Binder substitutions against a DUF427 domain-containing protein

The target was a DUF427 domain-containing protein from Stappiaceae, possibly a single domain of the full protein.

Target sequence: MTATALQAFNDAIRNPGNPDHLMVIKDVPRRIRIYHGATLIADSTSALRVLEIGKSFYDPVFYLPEADLKTGLVPVDRSTHCPIKGDASYVAVDGTEIGWVYRTPIPMADRLTAHYAFWPAKVRVVEGE

Starting binder, 80 residues: SKTKKKIIKYVKNILQYPIESFTRFQLLNEIIELLSSSDKKKVKKELKKYLKEFKEEAGGDPEAEQQIEMLEDVIDKIKV

Predicted structure:
Amino acid sequence: MTATALQAFNDAIRNPGNPDHLMVIKDVPRRIRIYHGATLIADSTSALRVLEIGKSFYDPVFYLPEADLKTGLVPVDRSTHCPIKGDASYVAVDGTEIGWVYRTPIPMADRLTAHYAFWPAKVRVVEGE
Amino acid sequence: SKTKKKIIKYVKNILQYPIESFTRFQLLNEIIELLSSSDKKKVKKELKKYLKEFKEEAGGDPEAEQQIEMLEDVIDKIKV
Repeated sequence: MTATALQAFNDAIRNPGNPDHLMVIKDVPRRIRIYHGATLIADSTSALRVLEIGKSFYDPVFYLPEADLKTGLVPVDRSTHCPIKGDASYVAVDGTEIGWVYRTPIPMADRLTAHYAFWPAKVRVVEGE
Repeated sequence: SKTKKKIIKYVKNILQYPIESFTRFQLLNEIIELLSSSDKKKVKKELKKYLKEFKEEAGGDPEAEQQIEMLEDVIDKIKV
């Protein structure tokens, strides 16, 4: 099954250098809370969800806006580049890297500006009230 | 051969199937384990090429990290 056969990708953002690499960004109509242990990291009713596919199917990812963070996050001295999103910066709590943020995404990914995503192994995600 | 091409196609299709990552890569391990030594060698060579292409696609994208690591583990487990 190719990415073009999946209905979820009909309005996809495509990597211009690799049209088989694509994503969609969807609004999440539910409350999303992120915990690291007992600590509430973020609490949002404005989360985004990224669905992405290329050589592999990417696990879906929630992105939460900076305004909805409930705990201070410490920058990590690490940056990476994604051809379809831009440069990611990484963040920690209590000395543990828990996630990343796109502060200056490329123009077609501008909805992700100042939105945080979190490593599945480092956080617990609660959907709903 | 046609059989070898069909096996490579199935393996690549599984990588894109929209299911949970652990299930996807467990299925790959099980299918590859059943192959002859000759087919394992062919699949390993093709997966190494595919992994290189995936890394180039992803760059340093954190969202791809788990899938890249799992594919590396699948490749490492192929003994010929």

The site on the target comprised the G54–D59 loop, nearby strand residues including E52, C82, K85, Y90 and W100, loop residue W119, and part of the N-terminal region. All structures and binding outcomes here were computed, and none was tested by experiment. Each variant carried substitutions in the binder and was compared with the parent, the best design up to that point.

Variant 1. L15→Q + E57→D. The backbone of L15 in helix 1 hydrogen-bonded to target S56 and F57, while E57 in helix 3 did so to target N18, K55 and Y58. Computed binding went down, and no reliable pose emerged. The shorter aspartate may have fallen short of those partners, although either substitution could have been responsible.

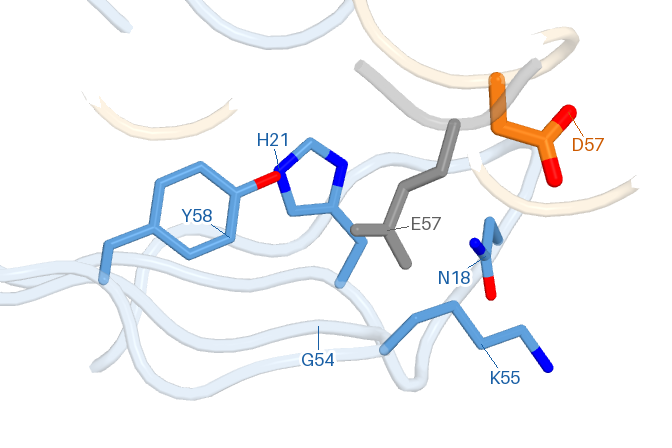
E57→D overlaid on the parent's pose near target N18, K55 and Y58, with the old side chain gray, the new one orange and target residues blue. These views use one predicted model apiece and draw its polar contacts as dashes; the discussion ignores those that don't recur across predictions.

Variant 2. Q16→R. This helix 1 glutamine hydrogen-bonded to the backbone of target G54. The predicted effect was positive, and the variant became the parent. Arginine kept that bond and also packed against target I53, suggesting that its longer chain supplied nonpolar contact without sacrificing a polar tip.

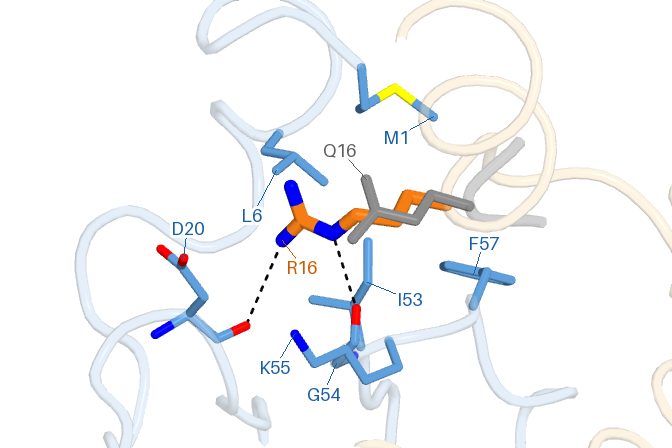
Q16→R with target D20, I53 and G54.

Variant 3. R24→Y + F25→G + F54→T + D61→M. In helix 2, R24 bonded to the backbone of target F57 and F25 grazed target S56. F54 in helix 3 lay against target K55, S56 and Y58, and loop residue D61 formed a salt bridge with target K85. Computed binding fell sharply, leaving no dependable pose. Several contacts were disturbed together, so the cause could not be isolated.

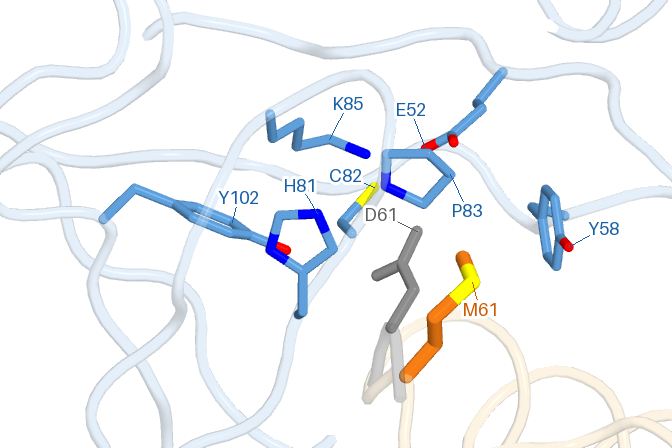
D61→M with target E52, C82 and K85.

Variant 4. E63→D + Q67→D. In helix 4, E63 paired with target K85 and packed against target Y58, V61, Y63 and W100, but sat near the like-charged target E52. Q67 brushed target S56–D59. The predicted effect was strongly negative, and the binder could not be placed with confidence. Aspartates near target E52 and D59 may have been repelled.

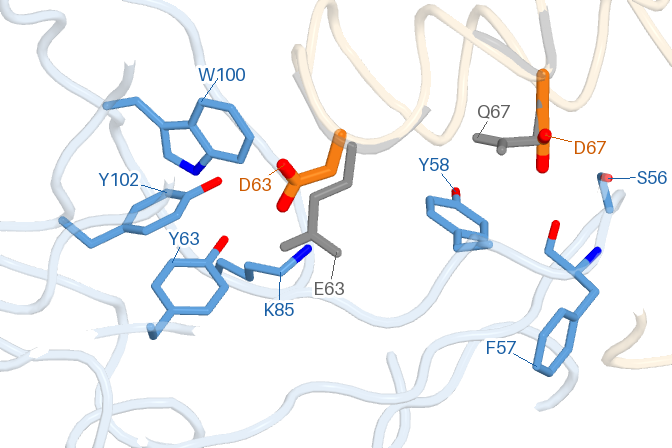
E63→D + Q67→D overlaid on the parent's pose near target Y58, K85 and W100.

Variant 5. P18→M + Q67→L. Loop residue P18 rested on target M1 and F57, and Q67 lightly touched the target's G54–D59 loop. Computed binding went down steeply, with no trustworthy pose. Losing proline may have loosened the binder's loop, though the leucine was not tested separately.

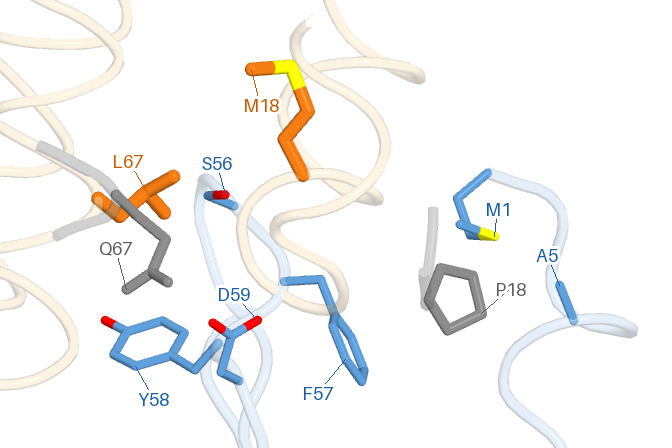
P18→M + Q67→L overlaid on the parent's pose near target M1, F57 and D59.

Variant 6. F54→L. The phenylalanine packed against target K55, S56 and Y58. A large drop in computed binding followed, and the pose became uncertain. In this parent, the smaller side chain may have covered the target loop too poorly.

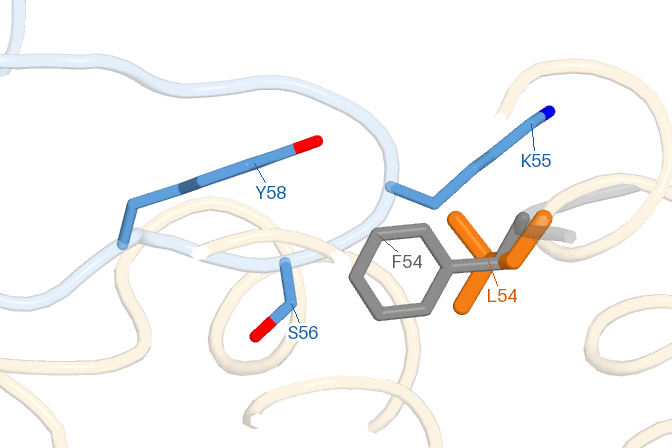
F54→L overlaid on the parent's pose near target K55, S56 and Y58.

Variant 7. Y17→L + F54→L + E63→A + V74→T. Loop residue Y17 grazed target F57, F54 lay on the target loop, E63 sat near both target E52 and K85, and V74 in helix 4 had no consistent contact. Computed binding went up, and all four substitutions were carried forward. L54 retained the phenylalanine's partners, A63 touched the target only lightly, and binder Q66 gained a hydrogen bond to target D59. Removing a charge near target E52 may have helped, but was not tested alone. The cost of F54→L evidently depended on the surrounding sequence.

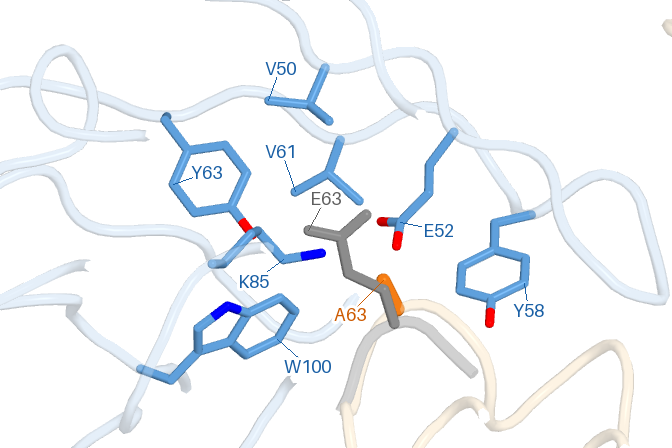
E63→A with target E52, Y58, K85 and W100.

Variant 8. D61→S. The aspartate packed on target C82 and paired with target K85, despite lying close to target E52. The predicted effect was large and negative. Serine kept the C82 contact but lost the salt bridge, and binder Q66 lost its bond to target D59. Attraction to the lysine probably outweighed repulsion from the glutamate.

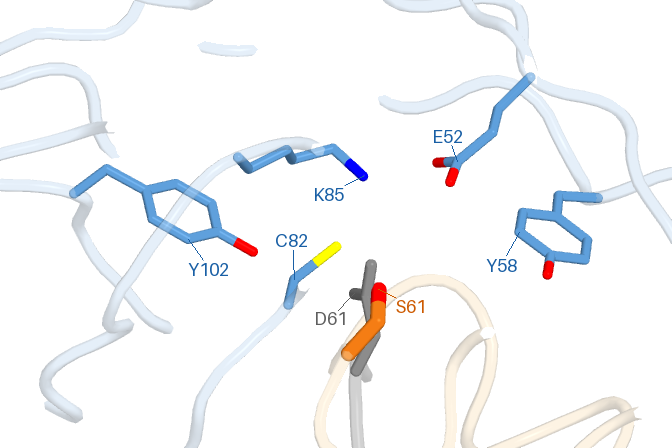
D61→S with target E52, C82 and K85.

Variant 9. L15→F + L17→H. L15 made backbone hydrogen bonds to the target loop, and L17 just reached target F57. Computed binding declined severely, and no credible pose was found. A bulky ring at position 15 may have disturbed the backbone pairing, although the histidine could also have contributed.

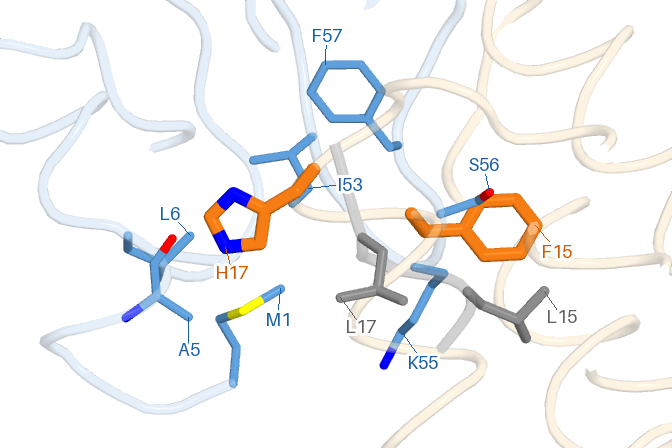
L15→F + L17→H overlaid on the parent's pose near target S56 and F57.

Variant 10. R16→L + E53→Q. R16 contacted target I53 and the G54 backbone, while E53 in helix 3 formed a salt bridge with target K55. The predicted effect was roughly neutral, and the parent was retained. L16 packed on target I53 and S56, and Q53 hydrogen-bonded to target K55. These replacement contacts plausibly offset those lost.

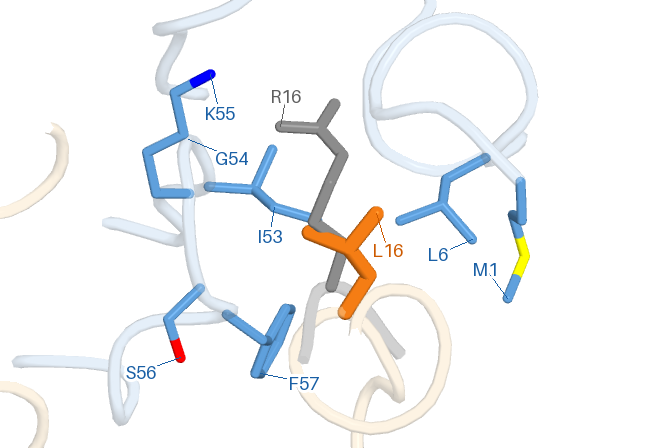
R16→L with target I53, G54 and S56.

Variant 11. S21→N + R24→F + E57→Y + E65→D. S21 in helix 2 hydrogen-bonded to target D59, R24 to the target F57 backbone, and E57 to target K55 and Y58. E65 in helix 4 leaned on target W119. Computed binding went far down, without a reliable pose. Aromatic rings probably could not reproduce the polar contacts at positions 24 and 57, but no single cause was established.

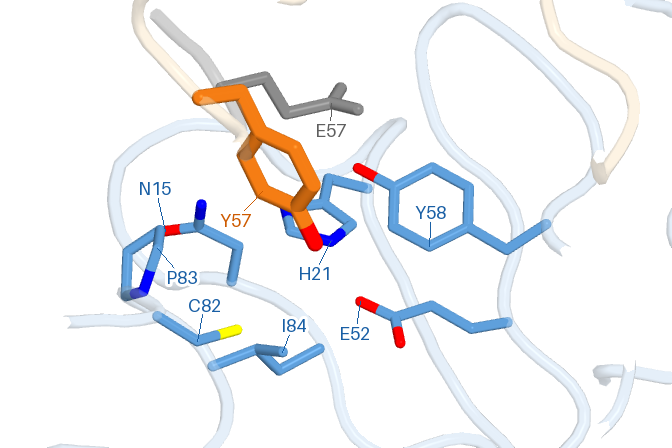
E57→Y overlaid on the parent's pose near target H21, E52 and Y58.

Variant 12. R16→N + A63→D. R16 engaged target I53 and G54, whereas A63 made only glancing contacts, including with target E52. The predicted effect was markedly negative. N16 scarcely reached the target, and binder L15 lost its backbone bond to target F57. D63 paired with target K85 but restored a negative charge beside target E52. Lost reach and renewed repulsion may both have mattered.

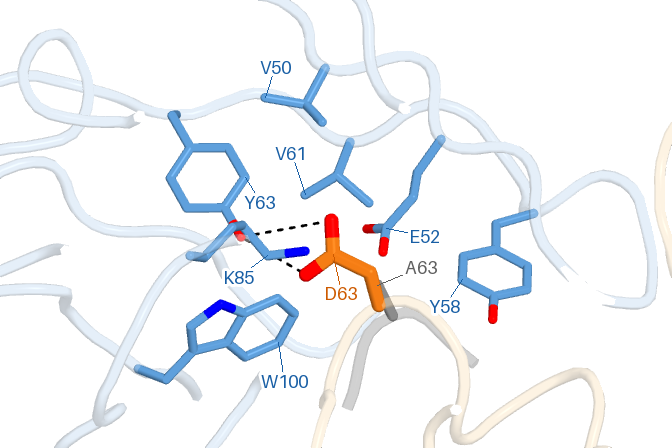
A63→D with target E52, Y63 and K85.

Variant 13. S21→R + G60→E + P62→M + A63→I. S21 bonded to target D59, and loop residue G60 skimmed target T80 and Y90. At the start of helix 4, P62 nestled against target Y90, W100 and W119, with A63 in light contact alongside. Computed binding dropped heavily, and no convincing pose remained. Every replacement was larger, so crowding was possible, as was distortion of the turn after losing glycine and proline.

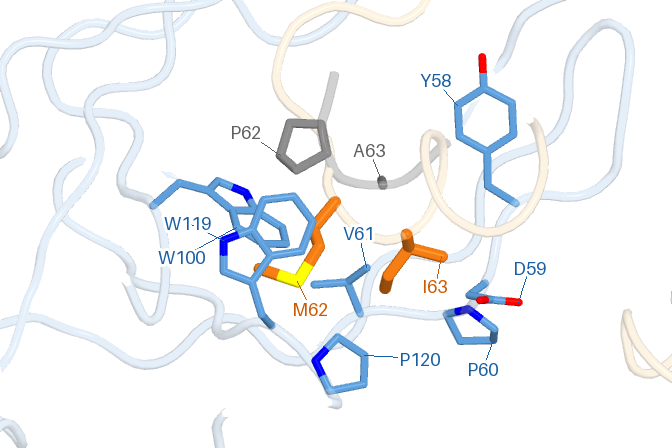
P62→M + A63→I overlaid on the parent's pose near target V61, W100 and W119.

Variant 14. L54→E + Q67→V. L54 packed on target K55, S56 and Y58, and Q67 hydrogen-bonded to target S56 and D59. Computed binding rose, making this the new parent. E54 preserved the packing and added hydrogen bonds to target S56 and Y58, while V67 settled against target Y58. Glutamate seemed to suit a loop offering polar groups as well as surface to cover, although the valine may have shared the credit.

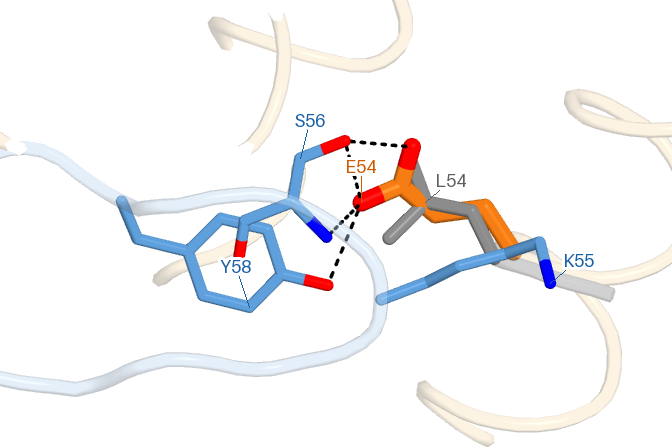
L54→E with target K55, S56 and Y58.

Variant 15. M70→K. This helix 4 methionine had no lasting contact with the target. The predicted effect was strongly negative. Lysine made no steady contact either, yet the pose shifted and the backbone bond between binder L15 and target F57 disappeared. Local contacts did not explain this, but the charge may have disrupted the binder's own packing.

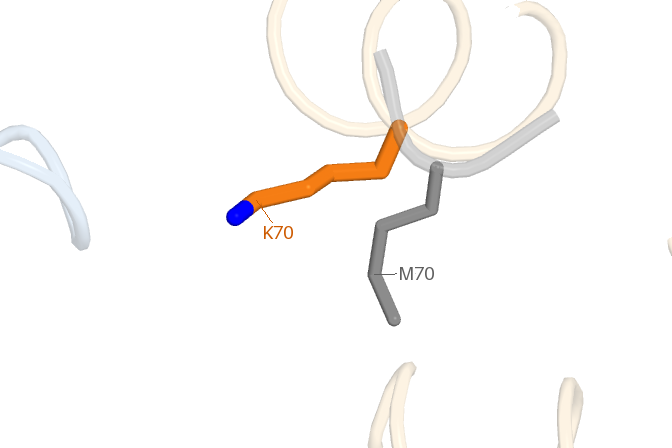
M70→K with the parent overlaid on the variant's pose and no target residue near enough to draw.

Variant 16. R24→V + E54→Y. R24 bonded to the target F57 backbone and paired with target D59, while E54 hydrogen-bonded to target S56 and Y58. Computed binding went down substantially, and the pose was unresolved. Valine could not supply arginine's polar contacts and tyrosine may have fitted the loop less well, but their effects were inseparable.

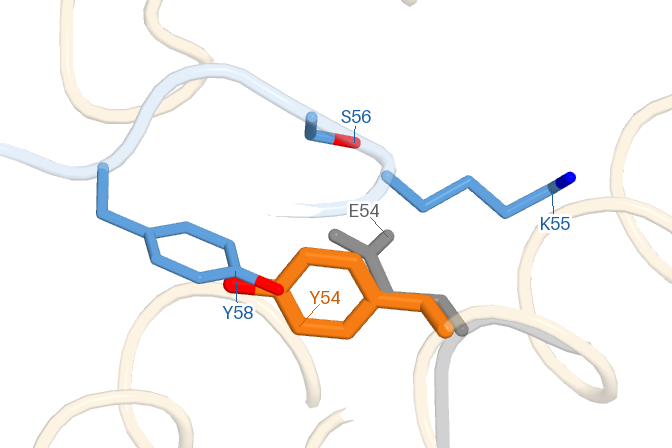
E54→Y overlaid on the parent's pose near target K55, S56 and Y58.

Variant 17. V11→L + Q66→G. V11 in helix 1 made no regular target contact, and Q66 in helix 4 grazed target D59. The predicted effect was positive, and both substitutions were kept. Neither new residue gained a partner, but binder P18 reached target F9, and binder E54 bonded to the target K55 backbone while losing its bond to target Y58. The benefit was probably indirect, perhaps a small adjustment in how the helices sat.

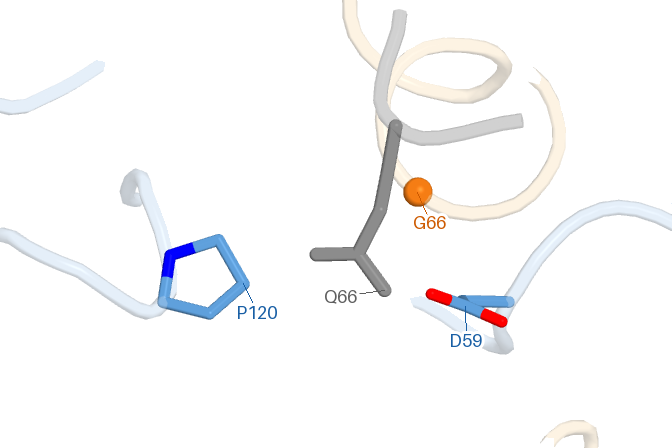
Q66→G with target D59 and P120.

Variant 18. T3→S + D61→S. T3 in helix 1 had no stable target contact, while D61 still engaged target C82 and K85. Computed binding fell by a wide margin. S61 only brushed target Y58, and the pose shifted. As in variant 8, the lost salt bridge was the likely cause.

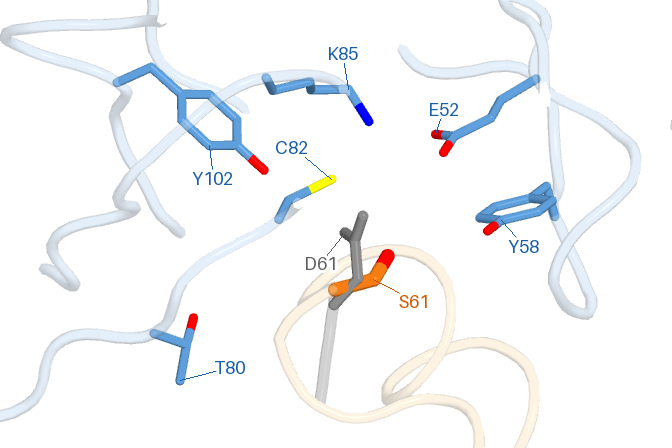
D61→S with target Y58, C82 and K85.

Variant 17 was the best design overall, with a confidently modelled interface and predicted binding far above that of the start. Its net changes were V11→L + Q16→R + Y17→L + F54→E + E63→A + Q66→G + Q67→V + V74→T.

Final binder: SKTKKKIIKYLKNILRLPIESFTRFQLLNEIIELLSSSDKKKVKKELKKYLKEEKEEAGGDPAAEGVIEMLEDTIDKIKV

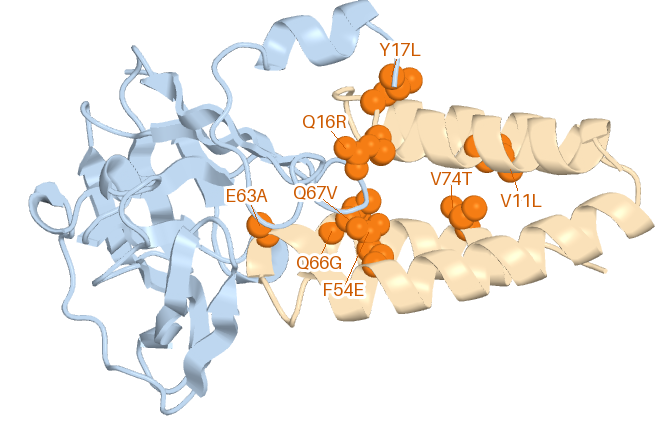
The final complex, with the target pale blue, the binder pale orange and side chains that differ from the start as orange spheres.

The predictions favored a binder that surrounded the target's G54–D59 loop with hydrogen bonds and close packing. On one side, binder L15 paired backbones with target F57, S21 bonded to target D59, and R24 to the F57 backbone. Binder position 16 suited a side chain able to reach target I53, with arginine adding bonds to the target backbone. From helix 3, binder Y50, E53, E54 and E57 gathered around target K55 and S56, favoring polar or acidic side chains long enough to pack as well.

Elsewhere, the predictions favored aspartate at binder position 61 for target K85, prolines at 18 and 62 against the target's aromatic rings, and compact nonpolar residues at 63 and 67 against target Y58. The clearest changes to avoid were removing the charge at 61 and placing lysine at 70. Aspartate at 63, bulkier residues at 60–63, and replacement of L15 or R24 also accompanied lower computed binding, though only in combination with other substitutions.